# Fitting a helical minibinder to a bacterial CYTH domain protein

This site on a bacterial CYTH domain-containing protein mixes exposed hydrophobic side chains with charged ones. A binder must cover the oily patches while leaving the neighboring polar groups with water or a hydrogen-bond partner. All structures here are computed, and the effect of each edit is inferred from them rather than measured.

Target sequence: MSQEIEIEFKNLLTEEEYEALVTALAFSTEDRFTQTNYYFETDQFDLREKLAALRIRKKGDTWTATLKEPHVDGLLETHDTLTEEEAYRWMNEQPTTAPNIEGQLASLGIPFKNLSFKGALTTERMEKKYDNTLVVLDRSHFNNVTDYELELEANNAKHGQATFEQLLQKHNIPSRETPNKIQRFFQSLL

Starting binder sequence: SYKEVMKEQIKLLNRLIAKTKDPKQRKQLEDARDWLRDNLDSPNAIEVMQAVFKVINKIRRQVPDDPELMKGVHEVLLTPYKWR

A model of the two together, with the target as the first chain:
């Protein structure tokens, strides 16, 4: 298990703003990759009550289950690698063994059998190094919603914030309160 | 930081309180909002937020057929996803 402190900035985009940034930052279709998150919860929101989240992420041929929990020093992530067959069993509510995650759920008092599949979020992502940061453009699809997002990942908060603000200003993009993808996913289920 | 998450929860709770007509539920929400505000600097931030979520989840179970109230409830419940 590992813990990381992430410095990132995010802004939802219109489709027009997204396309303009694709052109302005010189992204090509060869820079694009796809990842799909499959989200799980109990019907009683037991994970959310513990400030936890559970997903399976498909990236290429790799399937990784991740349980995210709060920690005083950041975020505790527990991982299990799954086969494709195991991942599909989870989505059909017949999950097979995931020993690391099962152990953590037991410690939280959440029965593994109570997990149900809530849906998927597919992201087409492009990334590029930009002034000692990582600029990310996302086009995401979930629950009949398509949205677009600019992200900037930095190793220095002041530099990252300044770079992000300058990027928004340069392209006439207003600052927008931007919930993370899992938050937008679950809100779309309402 | 957890402090920024709790500030966001306070903002969302204020919106939810404004939409909540049942006096008992409104009082519970006001108490949860006040608890967060009074504990913004707590070394036990995780436990503070979990106690609030327990209250919100209880209210969620009581109002399943009110879409506007349910949206506000879920906005508060989704706050921890700001970590990823």
């Amino acid at each position: 298990m590992s813990q990381e402190i992430e410095i990132e900035f995010k802004n939802l985009l219109t489709e027009e703003e997204y396309e303009a940034l694709v052109t302005a930052l010189a992204f090509s279709t060869e820079d694009r990759f796809t990842q799909t998150n499959y989200y799980f919860e109990t019907d009683q929101f037991d994970l959310r009550e513990k400030l936890a989240a559970l997903r399976i992420r498909k990236k290429g041929d790799t399937w990784t289950a991740t349980l995210k929990e709060p920690h005083v020093d950041g975020l505790l992530e527990t991982h299990d690698t799954l086969t494709e067959e195991e991942a599909y069993r989870w989505m059909n509510e017949q999950p097979t063994t995931a020993p690391n995650i099962e152990g953590q759920l037991a410690s939280l008092g959440i029965p593994f059998k109570n997990l149900s599949f809530k849906g998927a979020l597919t992201t087409e992502r492009m990334e590029k190094k930009y002034d000692n940061t990582l600029v990310v453009l996302d086009r995401s699809h979930f629950n009949n919603v398509t949205d677009y997002e600019l992200e900037l990942e930095a190793n220095n908060a002041k530099h990252g914030q300044a770079t992000f603000e300058q990027l928004l200003q340069k392209h006439n993009i207003p600052s927008r309160e931007t919930p993370n993808k899992i938050q937008r996913f679950f809100q779309s289920l309402l | 930081s957890y402090k920024e998450v709790m500030k966001e929860q306070i903002k969302l709770l204020n919106r939810l309180i404004a939409k909540t007509k049942d006096p008992k539920q409104r009082k519970q929400l006001e108490d949860a909002r006040d608890w967060l505000r009074d504990n913004l600097d707590s070394p036990n931030a995780i436990e503070v937020m979990q106690a609030v979520f327990k209250v919100i989840n209880k209210i969620r179970r009581q109002v399943p057929d009110d879409p506007e109230l349910m949206k506000g409830v879920h906005e508060v419940l989704l706050t921890p996803y700001k970590w990823r």

The 84-residue binder meets the target mainly through helices 3 and 4. Each candidate edits the baseline, meaning the best binder so far.

## 1. Phenylalanine 53 to lysine

Changing phenylalanine 53 to lysine ranks lower than the starting baseline. On helix 3, the ring lies against target Arg48, Glu49 and Leu51, whereas the lysine candidate cannot be placed reliably. A charge probably suits this partly oily patch poorly, even with a glutamate nearby.

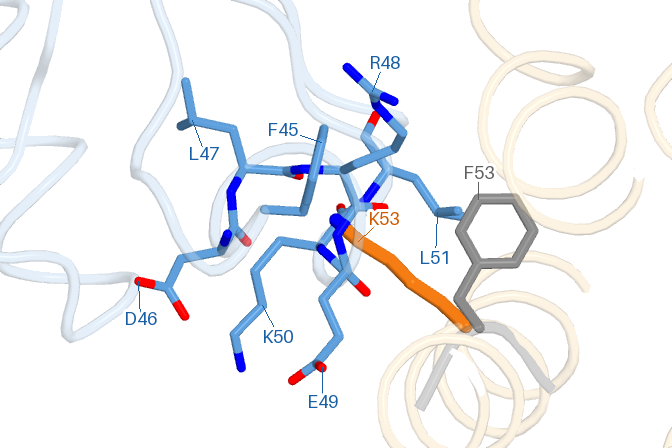
Phenylalanine 53 (gray) to lysine (orange), overlaid on the baseline pose, with target residues including Arg48, Glu49 and Leu51 in blue. In every panel, a dashed line is a polar contact in that particular model; a bond that most other predictions lack is treated as absent in the text.

## 2. Isoleucine 46 to phenylalanine

The edit of isoleucine 46 to phenylalanine is disfavored by the calculation. This helix 3 residue rests on the target loop of Pro70, His71 and Val72. With phenylalanine the binding arrangement is uncertain, suggesting that hydrophobicity alone is not enough.

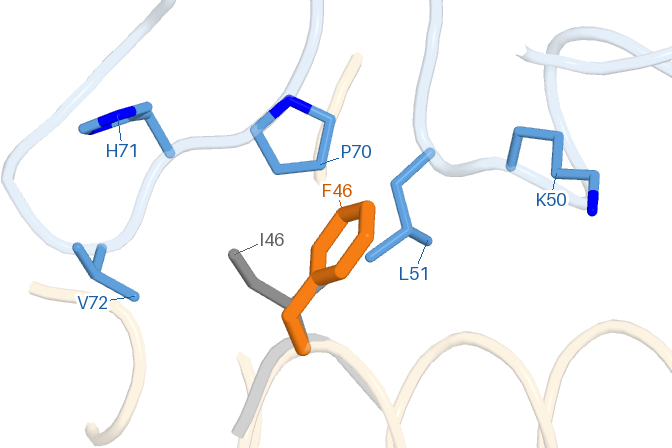
Isoleucine 46 to phenylalanine, overlaid on the baseline pose beside target Pro70, His71 and Val72.

## 3. Asparagine 57 to histidine

Changing asparagine 57 to histidine reduces predicted binding. From helix 3, the amide hydrogen-bonds to target Glu49 and the backbone of target Gln44. Histidine yields no dependable complex, perhaps because its ring cannot reproduce that geometry.

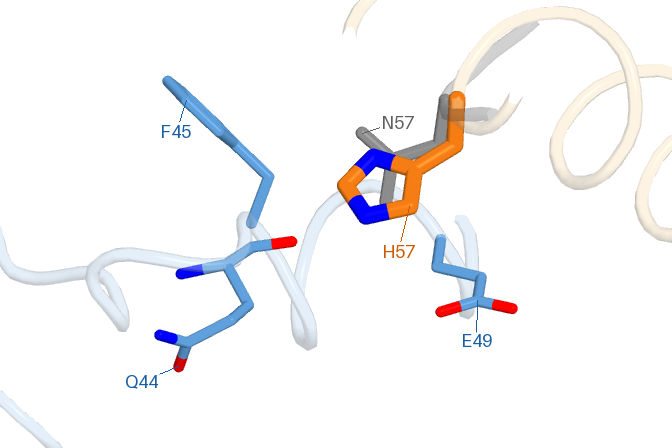
Asparagine 57 to histidine, with target Gln44, Phe45 and Glu49.

## 4. Glutamine 50 to aspartate

Editing glutamine 50 to aspartate is expected to give a weaker binder. The helix 3 glutamine hydrogen-bonds to the backbone of target Lys50 and leans against target Lys50 and Leu51. The candidate's contacts are unresolved, but aspartate is shorter and lacks the amide's hydrogen-bond donor, which may explain the loss.

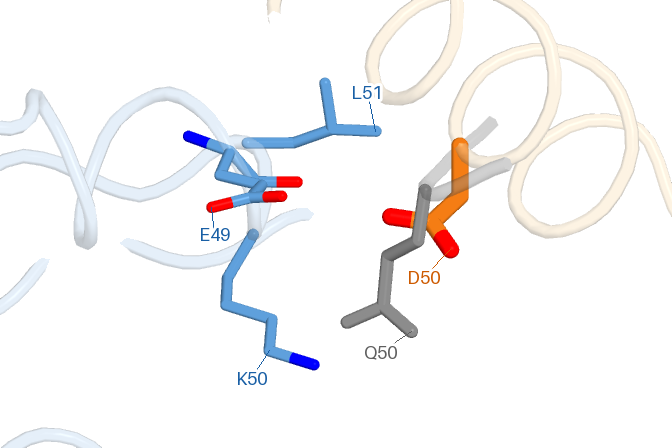
Glutamine 50 to aspartate, with target Glu49, Lys50 and Leu51.

## 5. Phenylalanine 53 to tryptophan

Taking phenylalanine 53 to tryptophan ranks lower. The baseline's contacts with target Arg48, Glu49 and Leu51 give way to an uncertain placement. Since aromatic character is retained, the larger ring system is a plausible cause.

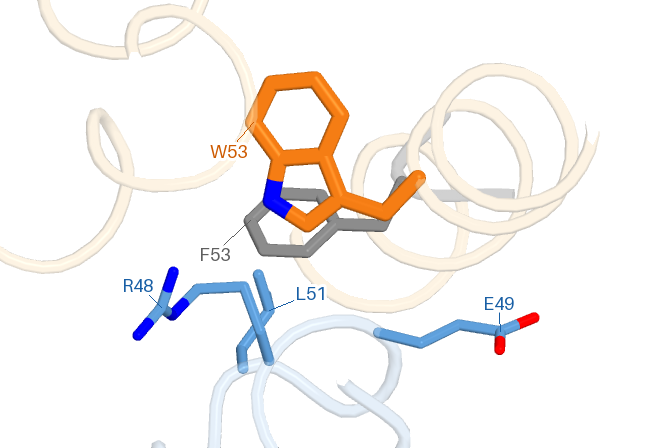
Phenylalanine 53 to tryptophan, with target Arg48, Glu49 and Leu51.

## 6. Isoleucine 46 to tyrosine

With isoleucine 46 changed to tyrosine, predicted binding is reduced. No trustworthy arrangement replaces the fit against target Pro70, His71 and Val72. Taken with phenylalanine, this suggests that the loop accommodates a bulky ring poorly.

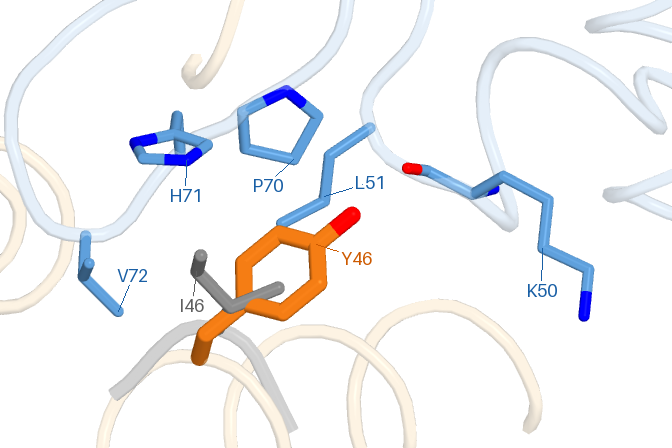
Isoleucine 46 to tyrosine, overlaid on the baseline pose beside target Pro70, His71 and Val72.

## 7. Leucine 77 to aspartate

Changing leucine 77 to aspartate is disfavored by the calculation. The helix 4 leucine lies against target Arg48. An acid could in principle pair with that arginine, but no convincing complex emerges. Nonpolar contact probably matters more here than complementary charge.

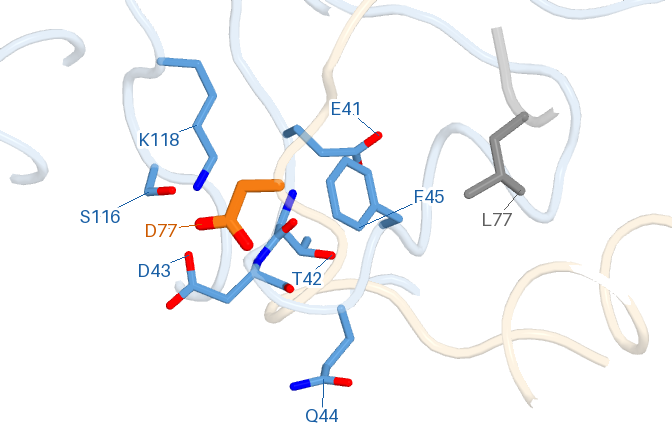
Leucine 77 to aspartate, overlaid on the baseline pose near target Asp43, Gln44 and Phe45.

## 8. Arginine 84 to asparagine

Editing arginine 84 to asparagine improves predicted binding, and this candidate becomes the baseline. The terminal arginine only grazes target Lys68, Leu75 and Glu77, and asparagine just brushes target Gly74. Elsewhere, the backbone of binder Leu78 gains a hydrogen bond to target Gln183, while binder Tyr2 loses its bond to target Gly74 and binder His74 leaves target Phe45. The benefit may come indirectly, from a shift in seating.

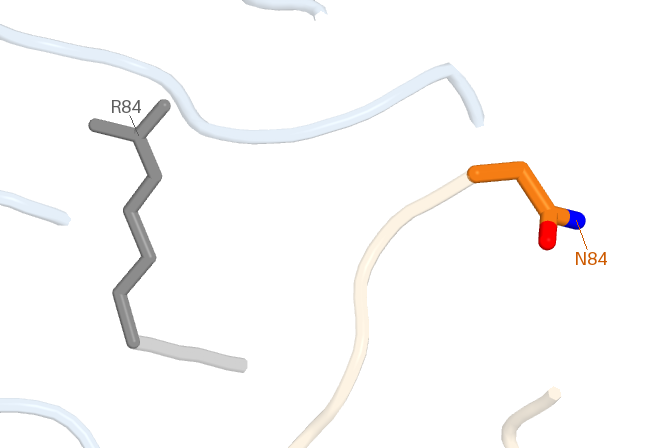
Arginine 84 to asparagine, with the old binder overlaid on the new pose and no target residue close enough to draw.

## 9. Isoleucine 46 to leucine

The edit of isoleucine 46 to leucine ranks lower than the new baseline. Contact moves from target Pro70 and His71 to target Leu51 and Pro70, and binder Leu78 loses its backbone hydrogen bond. Because the two side chains are isomers, the position appears sensitive to branching as well as size.

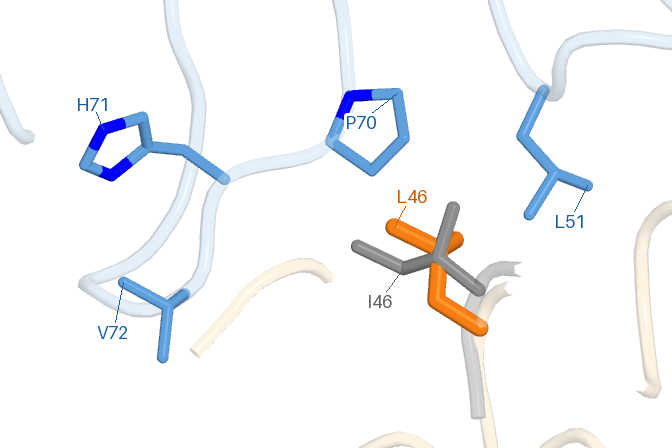
Isoleucine 46 to leucine, with target Leu51, Pro70 and His71.

## 10. Histidine 74 to tyrosine

Changing histidine 74 to tyrosine is expected to weaken binding. On helix 4, histidine touches target Leu190, and tyrosine reaches both that residue and target Phe45. The added contact does not explain the lower rank.

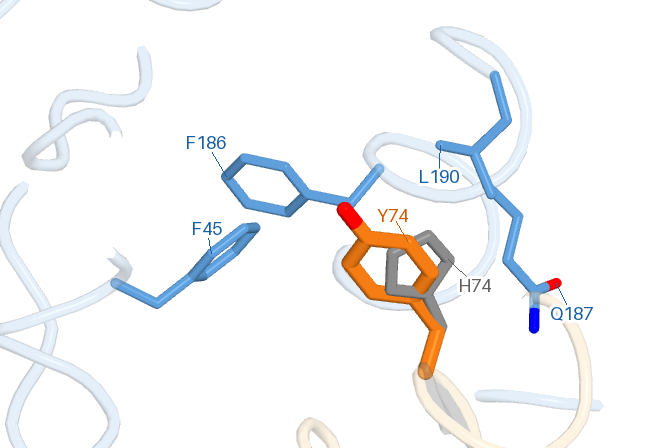
Histidine 74 to tyrosine, with the old binder overlaid on the new pose near target Phe45 and Leu190.

## 11. Glutamine 50 to aspartate

Repeated with binder Asn84 present, glutamine 50 to aspartate ranks far lower. Glutamine still contacts target Lys50 and Leu51, and aspartate again leaves the complex undefined. Agreement across two backgrounds supports a role for glutamine's reach and its hydrogen bond to the target backbone.

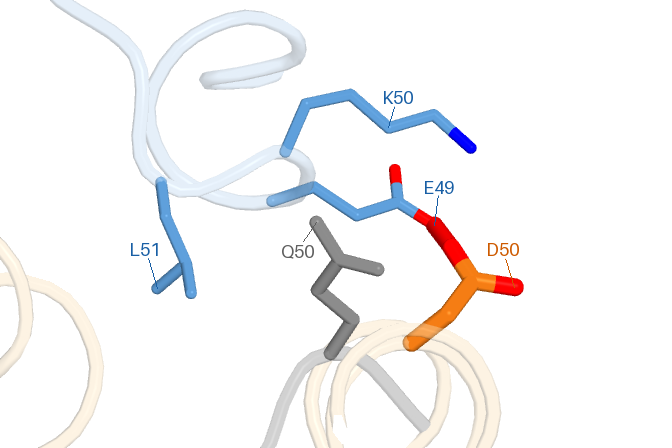
Glutamine 50 to aspartate, beside target Glu49, Lys50 and Leu51.

## 12. Histidine 74 to phenylalanine

Taking histidine 74 to phenylalanine sharply reduces predicted binding. Like tyrosine, it keeps target Leu190 and adds target Phe45, so the contacts again offer no explanation. Histidine's smaller, polar ring may suit this spot better.

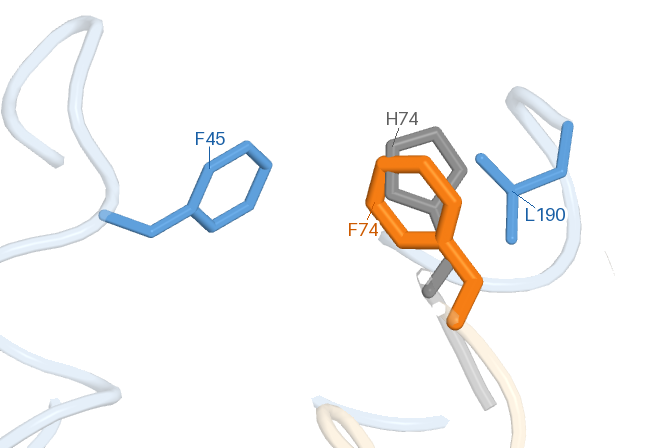
Histidine 74 to phenylalanine, with target Phe45 and Leu190.

## 13. Tyrosine 81 to glutamate

Editing tyrosine 81 to glutamate is strongly disfavored by the calculation. The helix 4 ring rests against target Arg48, while the glutamate candidate has no reliable placement. As at binder position 77, an acid seems a poor substitute for a broad packing surface beside this arginine.

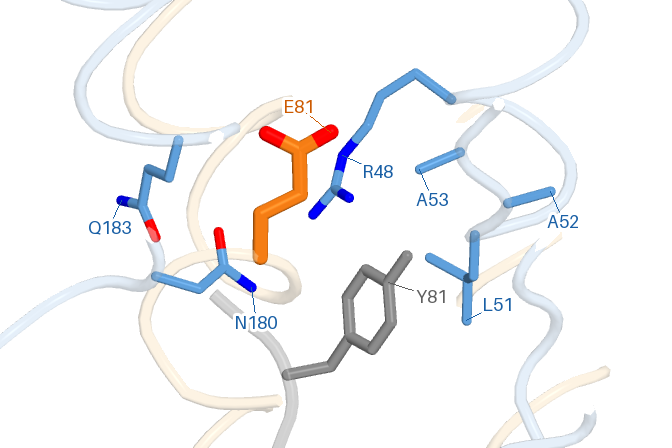
Tyrosine 81 to glutamate, overlaid on the baseline pose near target Arg48, Asn180 and Gln183.

## 14. Phenylalanine 53 to methionine

Changing phenylalanine 53 to methionine ranks far higher, and the edit is carried forward. In the outgoing baseline, the ring contacts target Glu49 and Leu51. Methionine keeps both and adds target Arg48, possibly because a flexible, uncharged chain follows this surface more closely.

Binder Leu78 also gains contact with target Gln183, and binder Lys11 forms a salt bridge with target Glu177, although binder Glu8 brings a like charge near that same residue. The gain may therefore be spread across the interface.

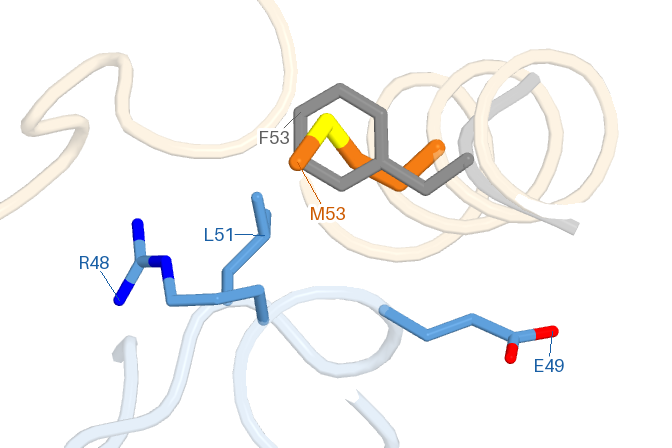
Phenylalanine 53 to methionine, with target Arg48, Glu49 and Leu51.

## 15. Histidine 74 to serine

With histidine 74 changed to serine, the candidate is expected to be a weaker binder. In this baseline histidine meets target Phe45 and Leu190, whereas serine scarcely reaches the latter. The binder's Lys11 salt bridge and its Leu78 contact with target Gln183 also disappear. Serine may be too small, where the larger rings may be too bulky.

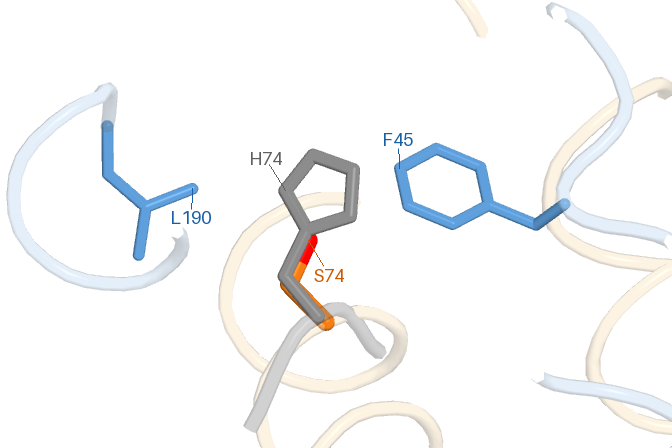
Histidine 74 to serine, with target Phe45 and Leu190.

## 16. Tryptophan 83 to leucine

The edit of tryptophan 83 to leucine is favored by the calculation and joins the baseline. At the end of helix 4, tryptophan lies against target Arg48, Ala53 and Ile182, while leucine only skims target Leu75.

Binder Tyr81 gains a hydrogen bond to target Arg48, and binder Leu78 reaches target Leu190. Binder Leu77 loses its backbone bond to target Arg48, and both the attractive and repulsive pairings with target Glu177 vanish. Removing the large ring may let its neighbors settle better.

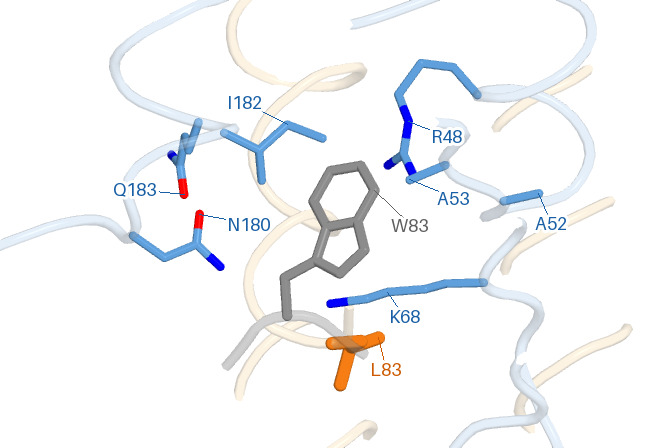
Tryptophan 83 to leucine, with target Arg48, Ala53 and Ile182.

## 17. Tyrosine 2 to valine

Changing tyrosine 2 to valine leaves predicted binding essentially unchanged, so the baseline stays. The helix 1 tyrosine lightly touches target Pro70, His71 and Gly74, and valine makes no lasting contact. Binder Asn57 and Tyr81 gain packing while binder Met53 and Leu77 lose some, in shifts that may offset each other.

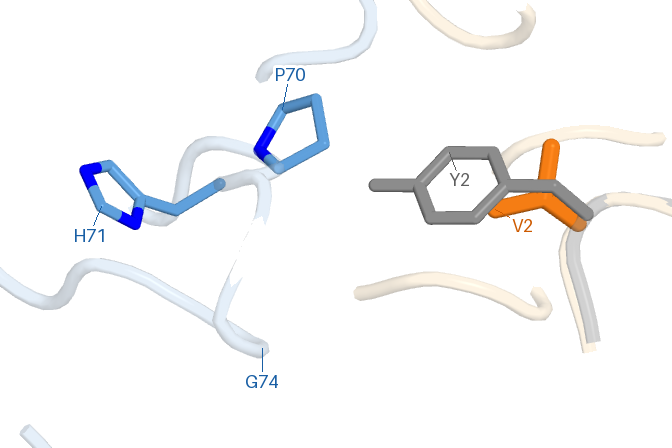
Tyrosine 2 to valine, with target Pro70, His71 and Gly74.

## What this target wants from a binder

The best design is candidate 16, which carries Met53, Leu83 and Asn84. It ranks far higher than the start, and its interface is predicted with confidence.

Final binder sequence: SYKEVMKEQIKLLNRLIAKTKDPKQRKQLEDARDWLRDNLDSPNAIEVMQAVMKVINKIRRQVPDDPELMKGVHEVLLTPYKLN

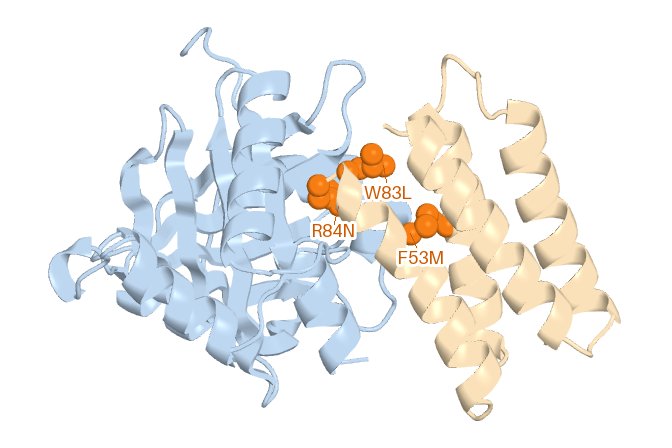
The final complex, with the target pale blue, the binder pale orange and side chains that differ from the start as orange spheres.

On binder helix 3, the predictions favor isoleucine at 46 against target Pro70 and His71, and flexible, nonpolar methionine at 53 across target Arg48, Glu49 and Leu51. They also favor the amides of binder Gln50 and Asn57, which hydrogen-bond to the target backbone.

On helix 4, they favor histidine at 74 beside target Leu190, leucine at 77, now against target Phe45, and tyrosine at 81, which both covers and hydrogen-bonds to target Arg48. Binder Met49, Lys54, Arg60, Leu78 and Pro80 also line the interface but are untested. At the binder's tail, the smaller Leu83 and Asn84 are preferred, and in the final model Asn84 hydrogen-bonds with target Arg48, Leu51 and Lys68.

The predictions disfavor aromatic rings or leucine at binder position 46, lysine or tryptophan at 53, histidine at 57, serine or larger rings at 74, and acids at 50, 77 and 81. Overall, they favor matched shape and well-placed hydrogen bonds over added bulk or charge.